Designing a minibinder against 8-oxo-dGTP diphosphatase

Our target is 8-oxo-dGTP diphosphatase from a Planctomycetaceae bacterium: MRLFVQKGGNMSPSFQRGRRCGVIALIQRDQRWLVIRRAATVEAPGSCCFAGGSIEPGESESEAVCREVAEELGLQAQAVRRLWESTTAWDVDLAWWLVSVSATAQITANPREVAAIYWLTLEEISELPDLLSSNREFLDAWRQGVFTLPGEQ

Our starting binder is a 68-residue miniprotein: GREERVLRALETVVVRQLFKLDLAAEALQTKYGGDEEKFAEELAEAVERRLAEARREMEAVLEAARRS

Modelled complex:
Amino acid sequence: MRLFVQKGGNMSPSFQRGRRCGVIALIQRDQRWLVIRRAATVEAPGSCCFAGGSIEPGESESEAVCREVAEELGLQAQAVRRLWESTTAWDVDLAWWLVSVSATAQITANPREVAAIYWLTLEEISELPDLLSSNREFLDAWRQGVFTLPGEQ
Amino acid sequence: GREERVLRALETVVVRQLFKLDLAAEALQTKYGGDEEKFAEELAEAVERRLAEARREMEAVLEAARRS
Repeated sequence: MRLFVQKGGNMSPSFQRGRRCGVIALIQRDQRWLVIRRAATVEAPGSCCFAGGSIEPGESESEAVCREVAEELGLQAQAVRRLWESTTAWDVDLAWWLVSVSATAQITANPREVAAIYWLTLEEISELPDLLSSNREFLDAWRQGVFTLPGEQ
Repeated sequence: GREERVLRALETVVVRQLFKLDLAAEALQTKYGGDEEKFAEELAEAVERRLAEARREMEAVLEAARRS
């Protein structure tokens, strides 16, 4: 099996930072984070992950993350700050964003993309058996202190 | 120009399909990470699906460019 996951220094200039493939939204309420179960009709069906998706042409990361949150969850969101960036084992670049929503906003999940919604502590998320591996990498980086989350001082 | 817009649209197809392939690979790694043979079989099928979809999307981009 041939994978496109080969990291050389200048191996993939066409994947420069300005061509970031995806954005992931970290949304918190009361020390719990929003996680979705992916619908049966999308890629990685039935897996759990943070909300997110690919960046469209002409979009900034902040525009993309707010658009994805609106499309998947029906929420008007503000991109607060970039938390981290990673590259998956298959050479896809991800930008991880802290996103805020109104404390009282109601989630209207899009059933074509989202089968279920959970508000979980980071420990509970780390225990999910079907969490996407990129999301597990995010939690590992957090545990190692690579970046901080709100409420950590 | 027109050529740059067409090339940009084709690139967008590739980037989106790579993102989708990554999602499939991540899920397969979670489900079959301890079974290299099963993982490889399932990933090969995911690659074939992504290639077929990429071809269809690229053909649509090129057809639209011919009409304009």

Every structure and outcome here is a computed prediction, and none has been tested in the laboratory.

Here's what changing the binder's phenylalanine 19 to tyrosine and lysine 31 to tyrosine does: predicted affinity stays about the same. The ring at 19 still lies against the target's Gly22, Gly53 and Ser54, trading Cys21 for Leu94, while Tyr31 only grazes the target. We keep the starting design as the parent sequence, the one to beat.

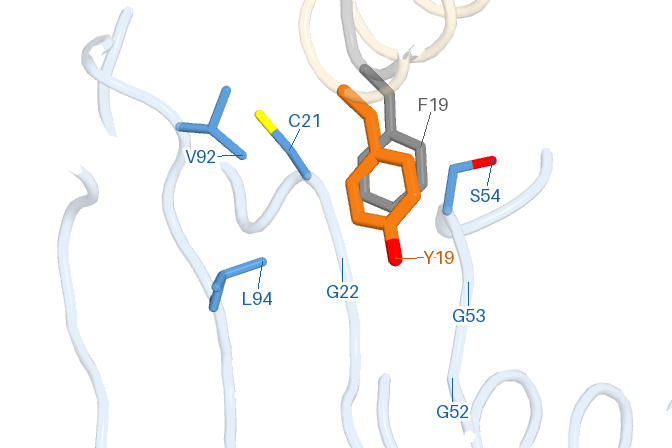
Phenylalanine 19 to tyrosine near the target's Gly22, Gly53, Ser54 and Leu94, with the old side chain gray, the new one orange and target residues blue. Throughout, dashed lines are the polar contacts of just the one model drawn; only those that persist from model to model count as bonds in the text.

Next we evaluate leucine 43 to isoleucine with arginine 50 to glutamine, which is predicted to hurt binding. Binder position 43 makes no steady contact either way. But Arg50 has a salt bridge to the target's Glu43 that neutral glutamine cannot replace, and that is the likely cost.

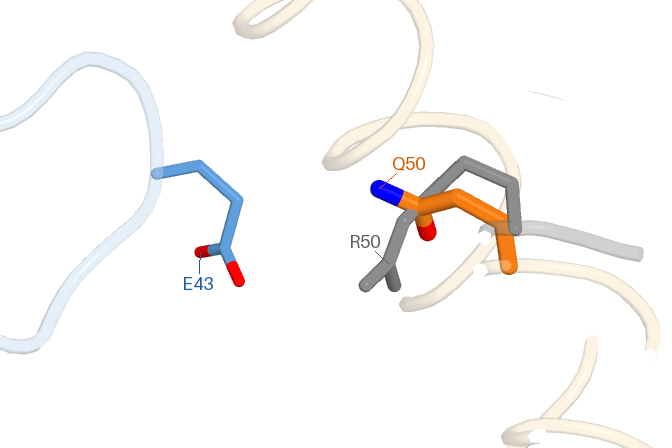
Arginine 50 to glutamine beside the target's Glu43.

Changing alanine 9 to glycine, valine 14 to phenylalanine and lysine 20 to aspartate favors binding in the model. Only position 20 touches the target, with Asp20 sitting closer against Glu43 than lysine does. Two neighboring acids hardly explain a gain, but the binder's Arg49 also picks up a salt bridge to Glu43, which may help. This becomes the parent sequence.

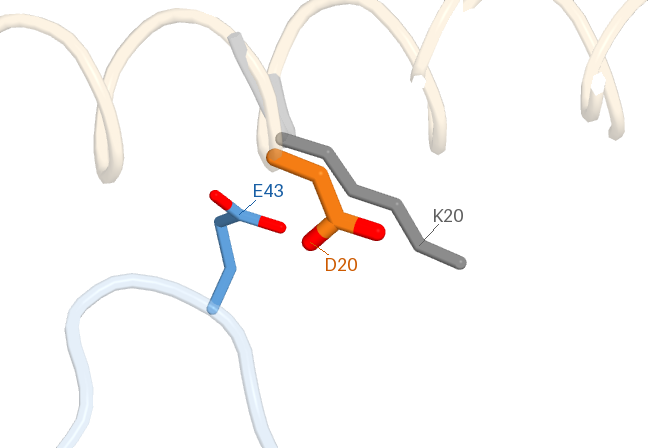
Lysine 20 to aspartate beside the target's Glu43.

Here's what leucine 18 to histidine, aspartate 22 to tryptophan and glutamine 29 to methionine do: they sharply lower predicted affinity. His18 rests on the target's Val92, and Met29 makes no steady contact. Trp22 spreads onto the target's Trp90, Leu94 and Ser134, but gives up aspartate's hydrogen bond to Thr88. The binder's Phe19 also loses Leu94, so the big ring may be competing with its neighbor.

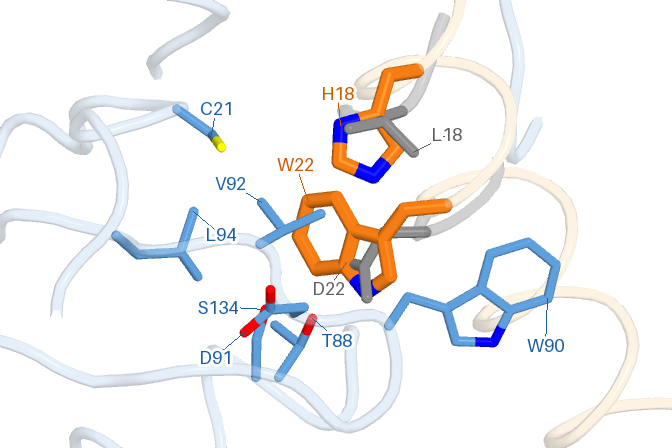
Aspartate 22 to tryptophan and leucine 18 to histidine near the target's Thr88, Trp90, Val92 and Leu94.

We then evaluate phenylalanine 19 to tryptophan with arginine 55 to glutamate, which is predicted to help binding. Trp19 keeps the contacts with the target's Gly22, Gly53, Ser54 and Leu94, and adds Val92. Glycines leave room for a broad, flat ring, so tryptophan plausibly fills this surface better. The binder also shifts, and its Arg16 finds a salt bridge to the target's Glu56, though close to the like-charged Arg67. Binder position 55 makes no steady contact. Both changes enter the parent sequence.

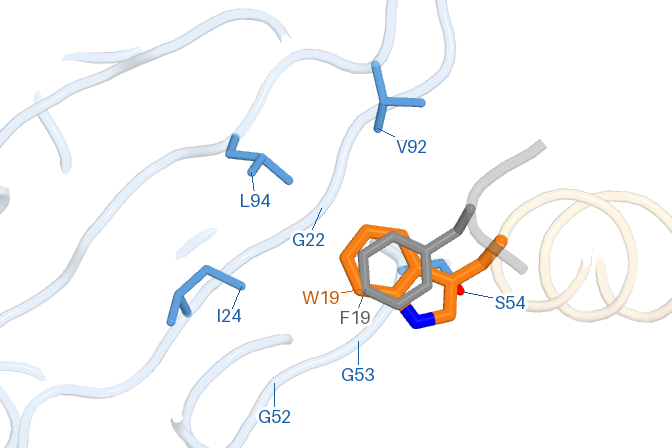
Phenylalanine 19 to tryptophan among the target's Gly22, Gly53, Ser54, Val92 and Leu94.

Within the binding region, tryptophan 19 to tyrosine with aspartate 22 to arginine strongly disfavors predicted binding. The model cannot place this binder reliably. In the parent sequence, Asp22 now forms a salt bridge with the target's Arg20, so arginine would probably turn attraction into repulsion, just as the ring at 19 shrinks.

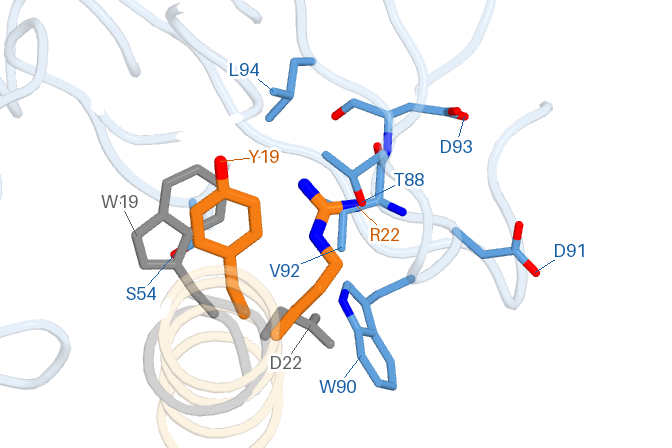
Tryptophan 19 to tyrosine and aspartate 22 to arginine, laid onto the parent's pose near the target's Ser54, Val92 and Leu94.

Here's what aspartate 20 to phenylalanine and alanine 25 to leucine do: predicted affinity drops steeply. Phe20 presses a nonpolar ring against the target's charged Glu43, and Leu25 puts more bulk against the target's Trp90. Either might be what moves the binder, whose Arg16 loses its salt bridge.

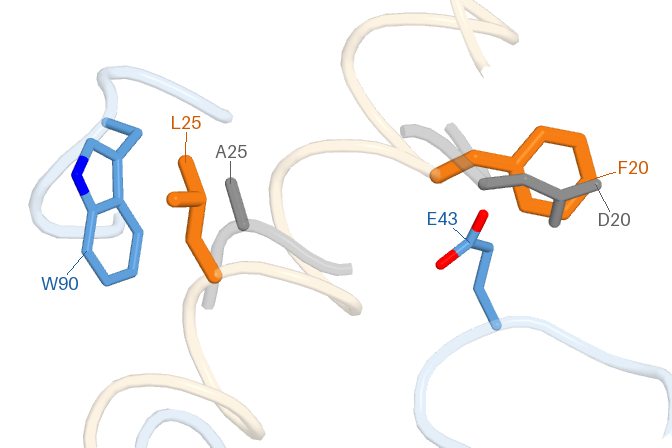
Alanine 25 to leucine and aspartate 20 to phenylalanine beside the target's Trp90 and Glu43.

Now we evaluate aspartate 22 to tyrosine with glutamate 26 to leucine, which is predicted to hurt binding badly. No dependable pose emerges. In the parent sequence, Glu26 hydrogen-bonds to the backbone and side chains of the target's Ser133 and Ser134. Leucine's side chain cannot do that, and tyrosine lacks the charge to pair with the target's Arg20, so two polar anchors are presumably gone.

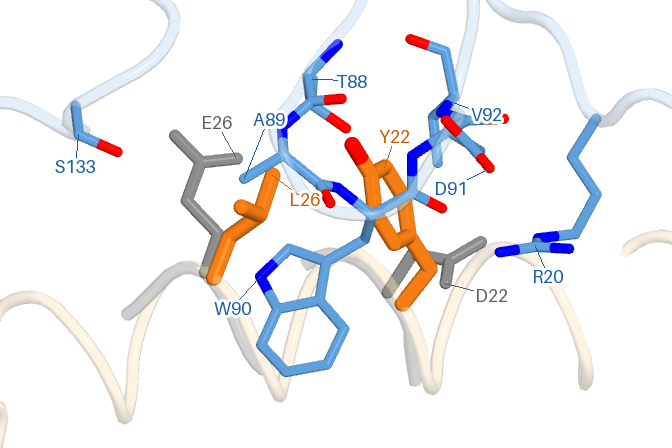
Glutamate 26 to leucine and aspartate 22 to tyrosine, laid onto the parent's pose near the target's Arg20, Trp90 and Ser133.

Changing aspartate 22 to alanine and glutamate 26 to aspartate heavily disfavors binding in the model. Ala22 loses the target's Arg20 and only brushes Val92. Asp26 keeps its charge and its hydrogen bonds to Ser133 but, one carbon shorter, no longer holds Ser134. That suggests reach matters at 26, although the alanine could share the blame.

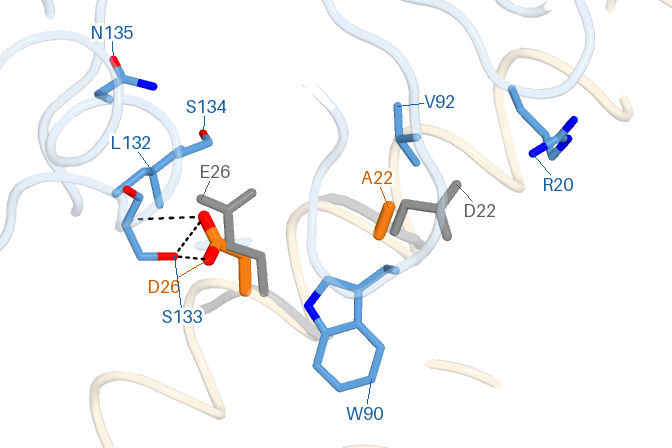
Glutamate 26 to aspartate and aspartate 22 to alanine near the target's Ser133, Ser134, Arg20 and Val92.

Here's what tryptophan 19 to leucine and aspartate 20 to asparagine do: they greatly lower predicted affinity. Leu19 retains the target's Gly53 and Ser54 but loses Gly22, Val92 and Leu94, apparently too small to span the site. Asn20 rests against the target's Glu43, and the binder's Arg16 loses its salt bridge.

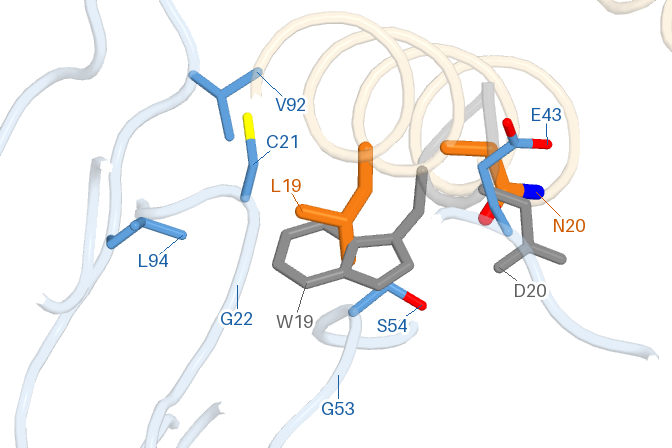
Tryptophan 19 to leucine and aspartate 20 to asparagine near the target's Gly53, Ser54, Leu94 and Glu43.

We evaluate arginine 8 to tyrosine with leucine 23 to phenylalanine, which is predicted to hurt binding severely. Tyr8 settles on the target's Pro57, which arginine only skims, and Phe23 presses against Arg38, Cys49 and Leu132, where leucine makes light contact at most. Both residues touch more of the target, so the contacts don't explain the loss.

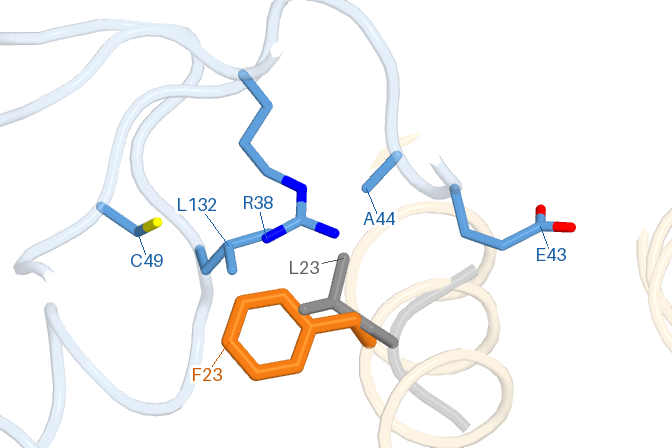
Leucine 23 to phenylalanine among the target's Arg38, Cys49 and Leu132.

At the interface, alanine 27 to isoleucine with arginine 49 to histidine disfavors predicted binding. Ile27 extends from the target's Ala44 to Pro45 and Ser47. His49 still touches the target's Glu43 but forms no salt bridge. As with binder position 50, removing a positive charge here may be the cost.

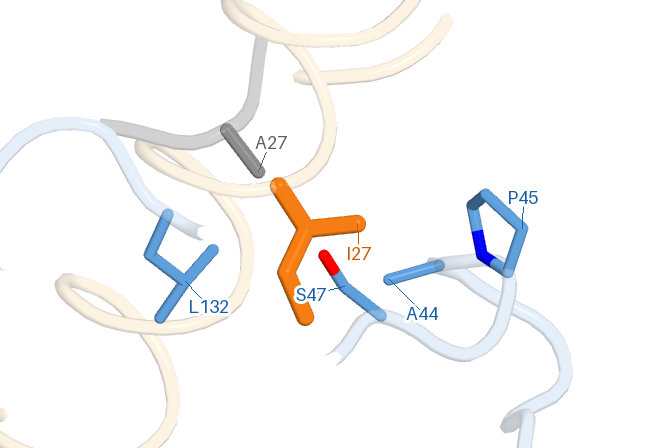
Alanine 27 to isoleucine near the target's Ala44, Pro45 and Ser47.

Here's what alanine 25 to isoleucine and glutamate 26 to leucine do: predicted affinity falls a long way. For the second time, a design with Leu26 has no trustworthy pose, which points to the missing hydrogen bonds with the target's serines. A branched residue at 25 may also crowd the target's Trp90.

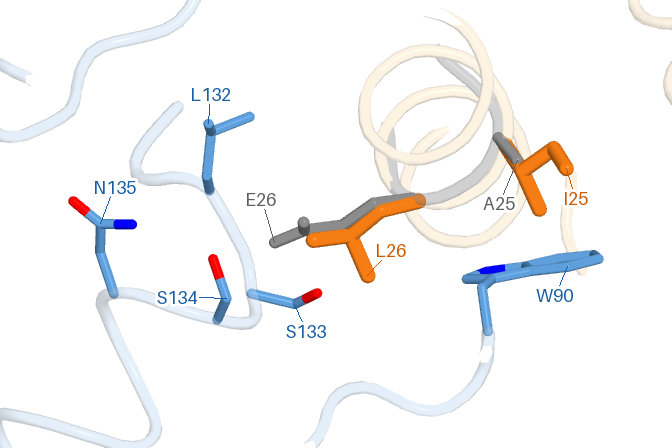
Glutamate 26 to leucine and alanine 25 to isoleucine, laid onto the parent's pose near the target's Trp90, Ser133 and Ser134.

We evaluate aspartate 22 to glycine with arginine 49 to proline, which is predicted to hurt binding greatly. The salt bridges to the target's Arg20 and Glu43 both vanish, and the binder shifts. Glycine and proline also tend to destabilize helices, and here one lands in each of the binder's two.

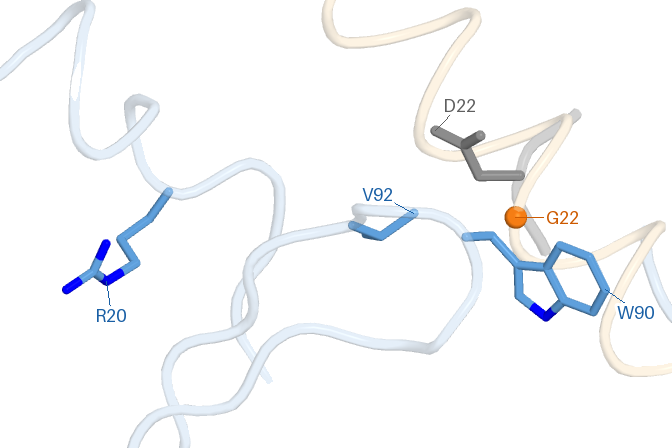
Aspartate 22 to glycine near the target's Arg20, Trp90 and Val92.

Changing leucine 18 to arginine and alanine 25 to glycine strongly disfavors binding in the model. Leu18 lies against the target's Arg20, whereas Arg18 hydrogen-bonds to the backbone of Asp91. The binder's Asp22 loses its salt bridge to Arg20, perhaps disturbed by the new positive charge. Gly25, without alanine's methyl group, scarcely reaches the target's Trp90.

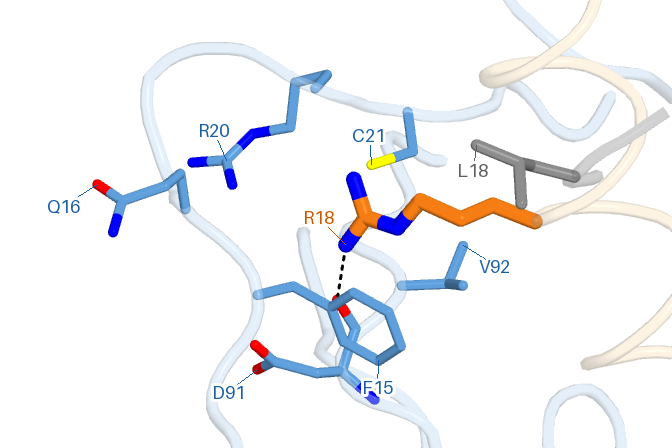
Leucine 18 to arginine near the target's Arg20, Asp91 and Val92.

Here's what valine 15 to asparagine and alanine 24 to asparagine do: they drastically lower predicted affinity, leaving no reliable pose. In the parent sequence, Val15 grazes the target's Ser54, Ile55 and Pro57, and Ala24 sits against Glu43. Asparagine is more polar than either and a poor helix former, but these modest contacts leave the cause uncertain.

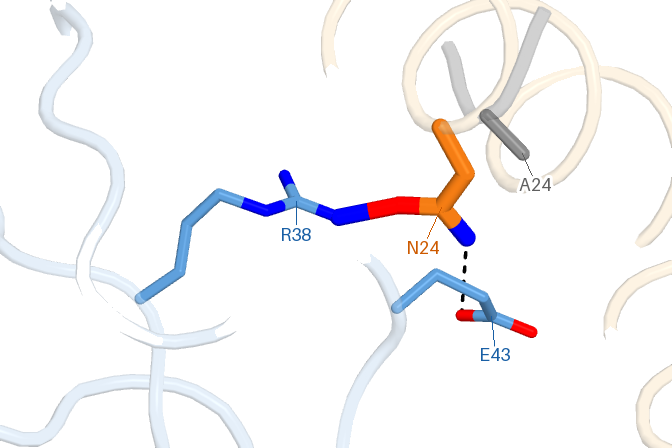
Alanine 24 to asparagine near the target's Arg38 and Glu43.

We evaluate aspartate 22 to leucine with leucine 23 to phenylalanine, which is predicted to neither help nor hurt binding appreciably. Leu22 gives up the salt bridge but nestles against the target's Trp90 and Val92, while Phe23 again meets Arg38, Cys49 and Leu132. So the charge at 22 seems replaceable, perhaps by nonpolar contact of the right size, and Phe23 is tolerable in this company. The parent sequence stays.

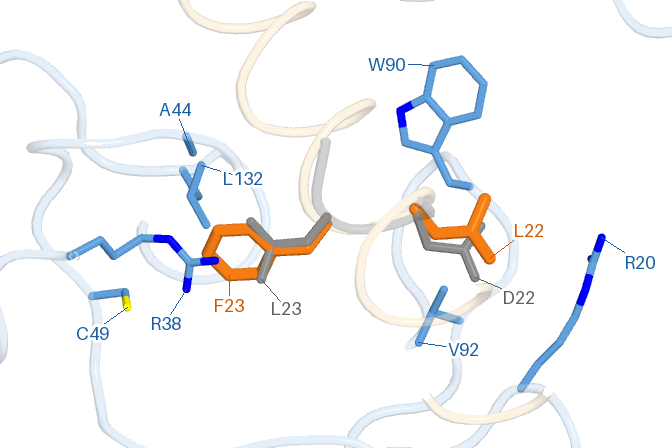
Leucine 23 to phenylalanine and aspartate 22 to leucine near the target's Arg38, Leu132, Trp90 and Val92.

Changing phenylalanine 14 to valine and leucine 23 to isoleucine favors predicted binding. Position 14 returns to its starting residue, still without steady contact. Ile23 sits firmly on the target's Leu132, which leucine only brushes, so its branched shape may fit better. The binder's Arg8 also gains a hydrogen bond to the backbone of the target's Pro57. This becomes the parent sequence.

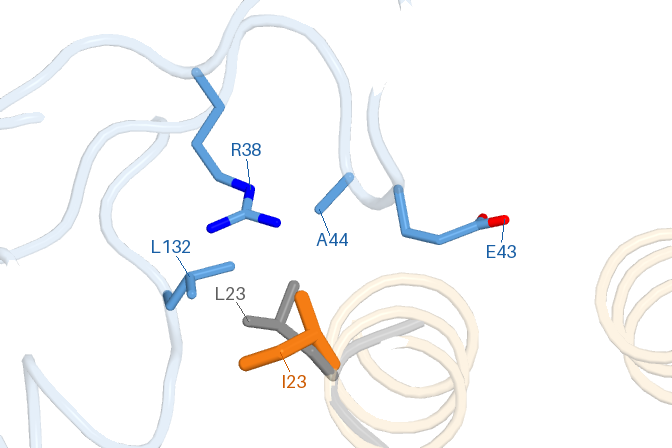
Leucine 23 to isoleucine near the target's Arg38, Ala44 and Leu132.

Here's what arginine 8 to histidine and glutamate 26 to histidine do: they lower predicted affinity. His8 touches the target's Pro57 but loses the hydrogen bond. His26 still hydrogen-bonds to Ser133 and Ser134, which may be why this design suffers less than those with Leu26. The binder's Arg16 also loses its salt bridge to Glu56.

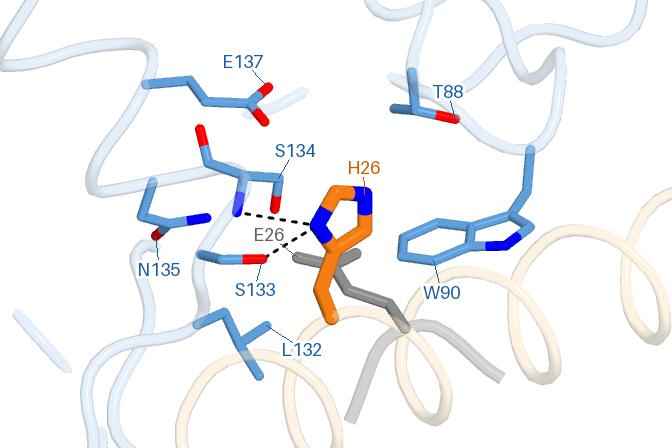
Glutamate 26 to histidine near the target's Trp90, Ser133 and Ser134.

The best design overall is therefore the one that introduces Ile23, and it also carries Gly9, Trp19, Asp20 and Glu55. It is predicted to bind far better than the starting design, with a confidently modelled interface.

Its sequence is: GREERVLRGLETVVVRQLWDLDIAAEALQTKYGGDEEKFAEELAEAVERRLAEAEREMEAVLEAARRS

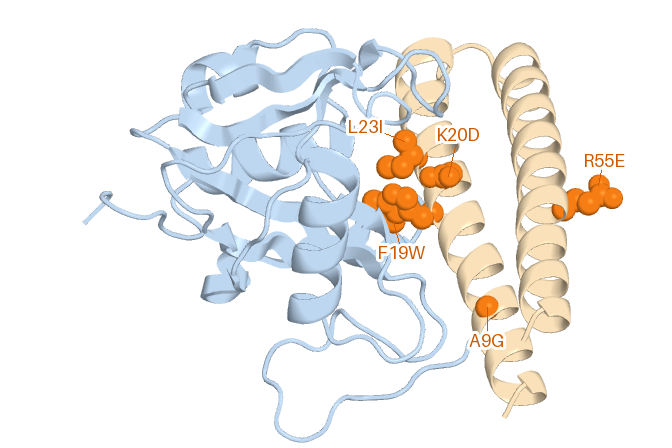
The whole final complex, with the target pale blue, the binder pale orange and side chains that differ from the start as orange spheres.

So what does this target want? The changes come in groups, so each preference is an inference. The predictions favor a broad aromatic at binder position 19, ideally tryptophan, over the target's Gly22, Gly53, Val92 and Leu94. They favor glutamate at 26, long and polar enough to hold both Ser133 and Ser134, and isoleucine at 23 against Leu132. At 22 they favor aspartate facing the target's Arg20, with leucine tolerated alongside Phe23.

Around that core, they favor binder arginines at 49 and 50 for the target's Glu43, at 16 for Glu56 and at 8 for the backbone of Pro57. Alanines suit binder positions 24, 25 and 27, where the helix lies close to the target. The predictions argue against leucine at 19 or 26, aromatic or tiny residues at 22, arginine at 18 or 22, and adding bulk merely to touch more of the target.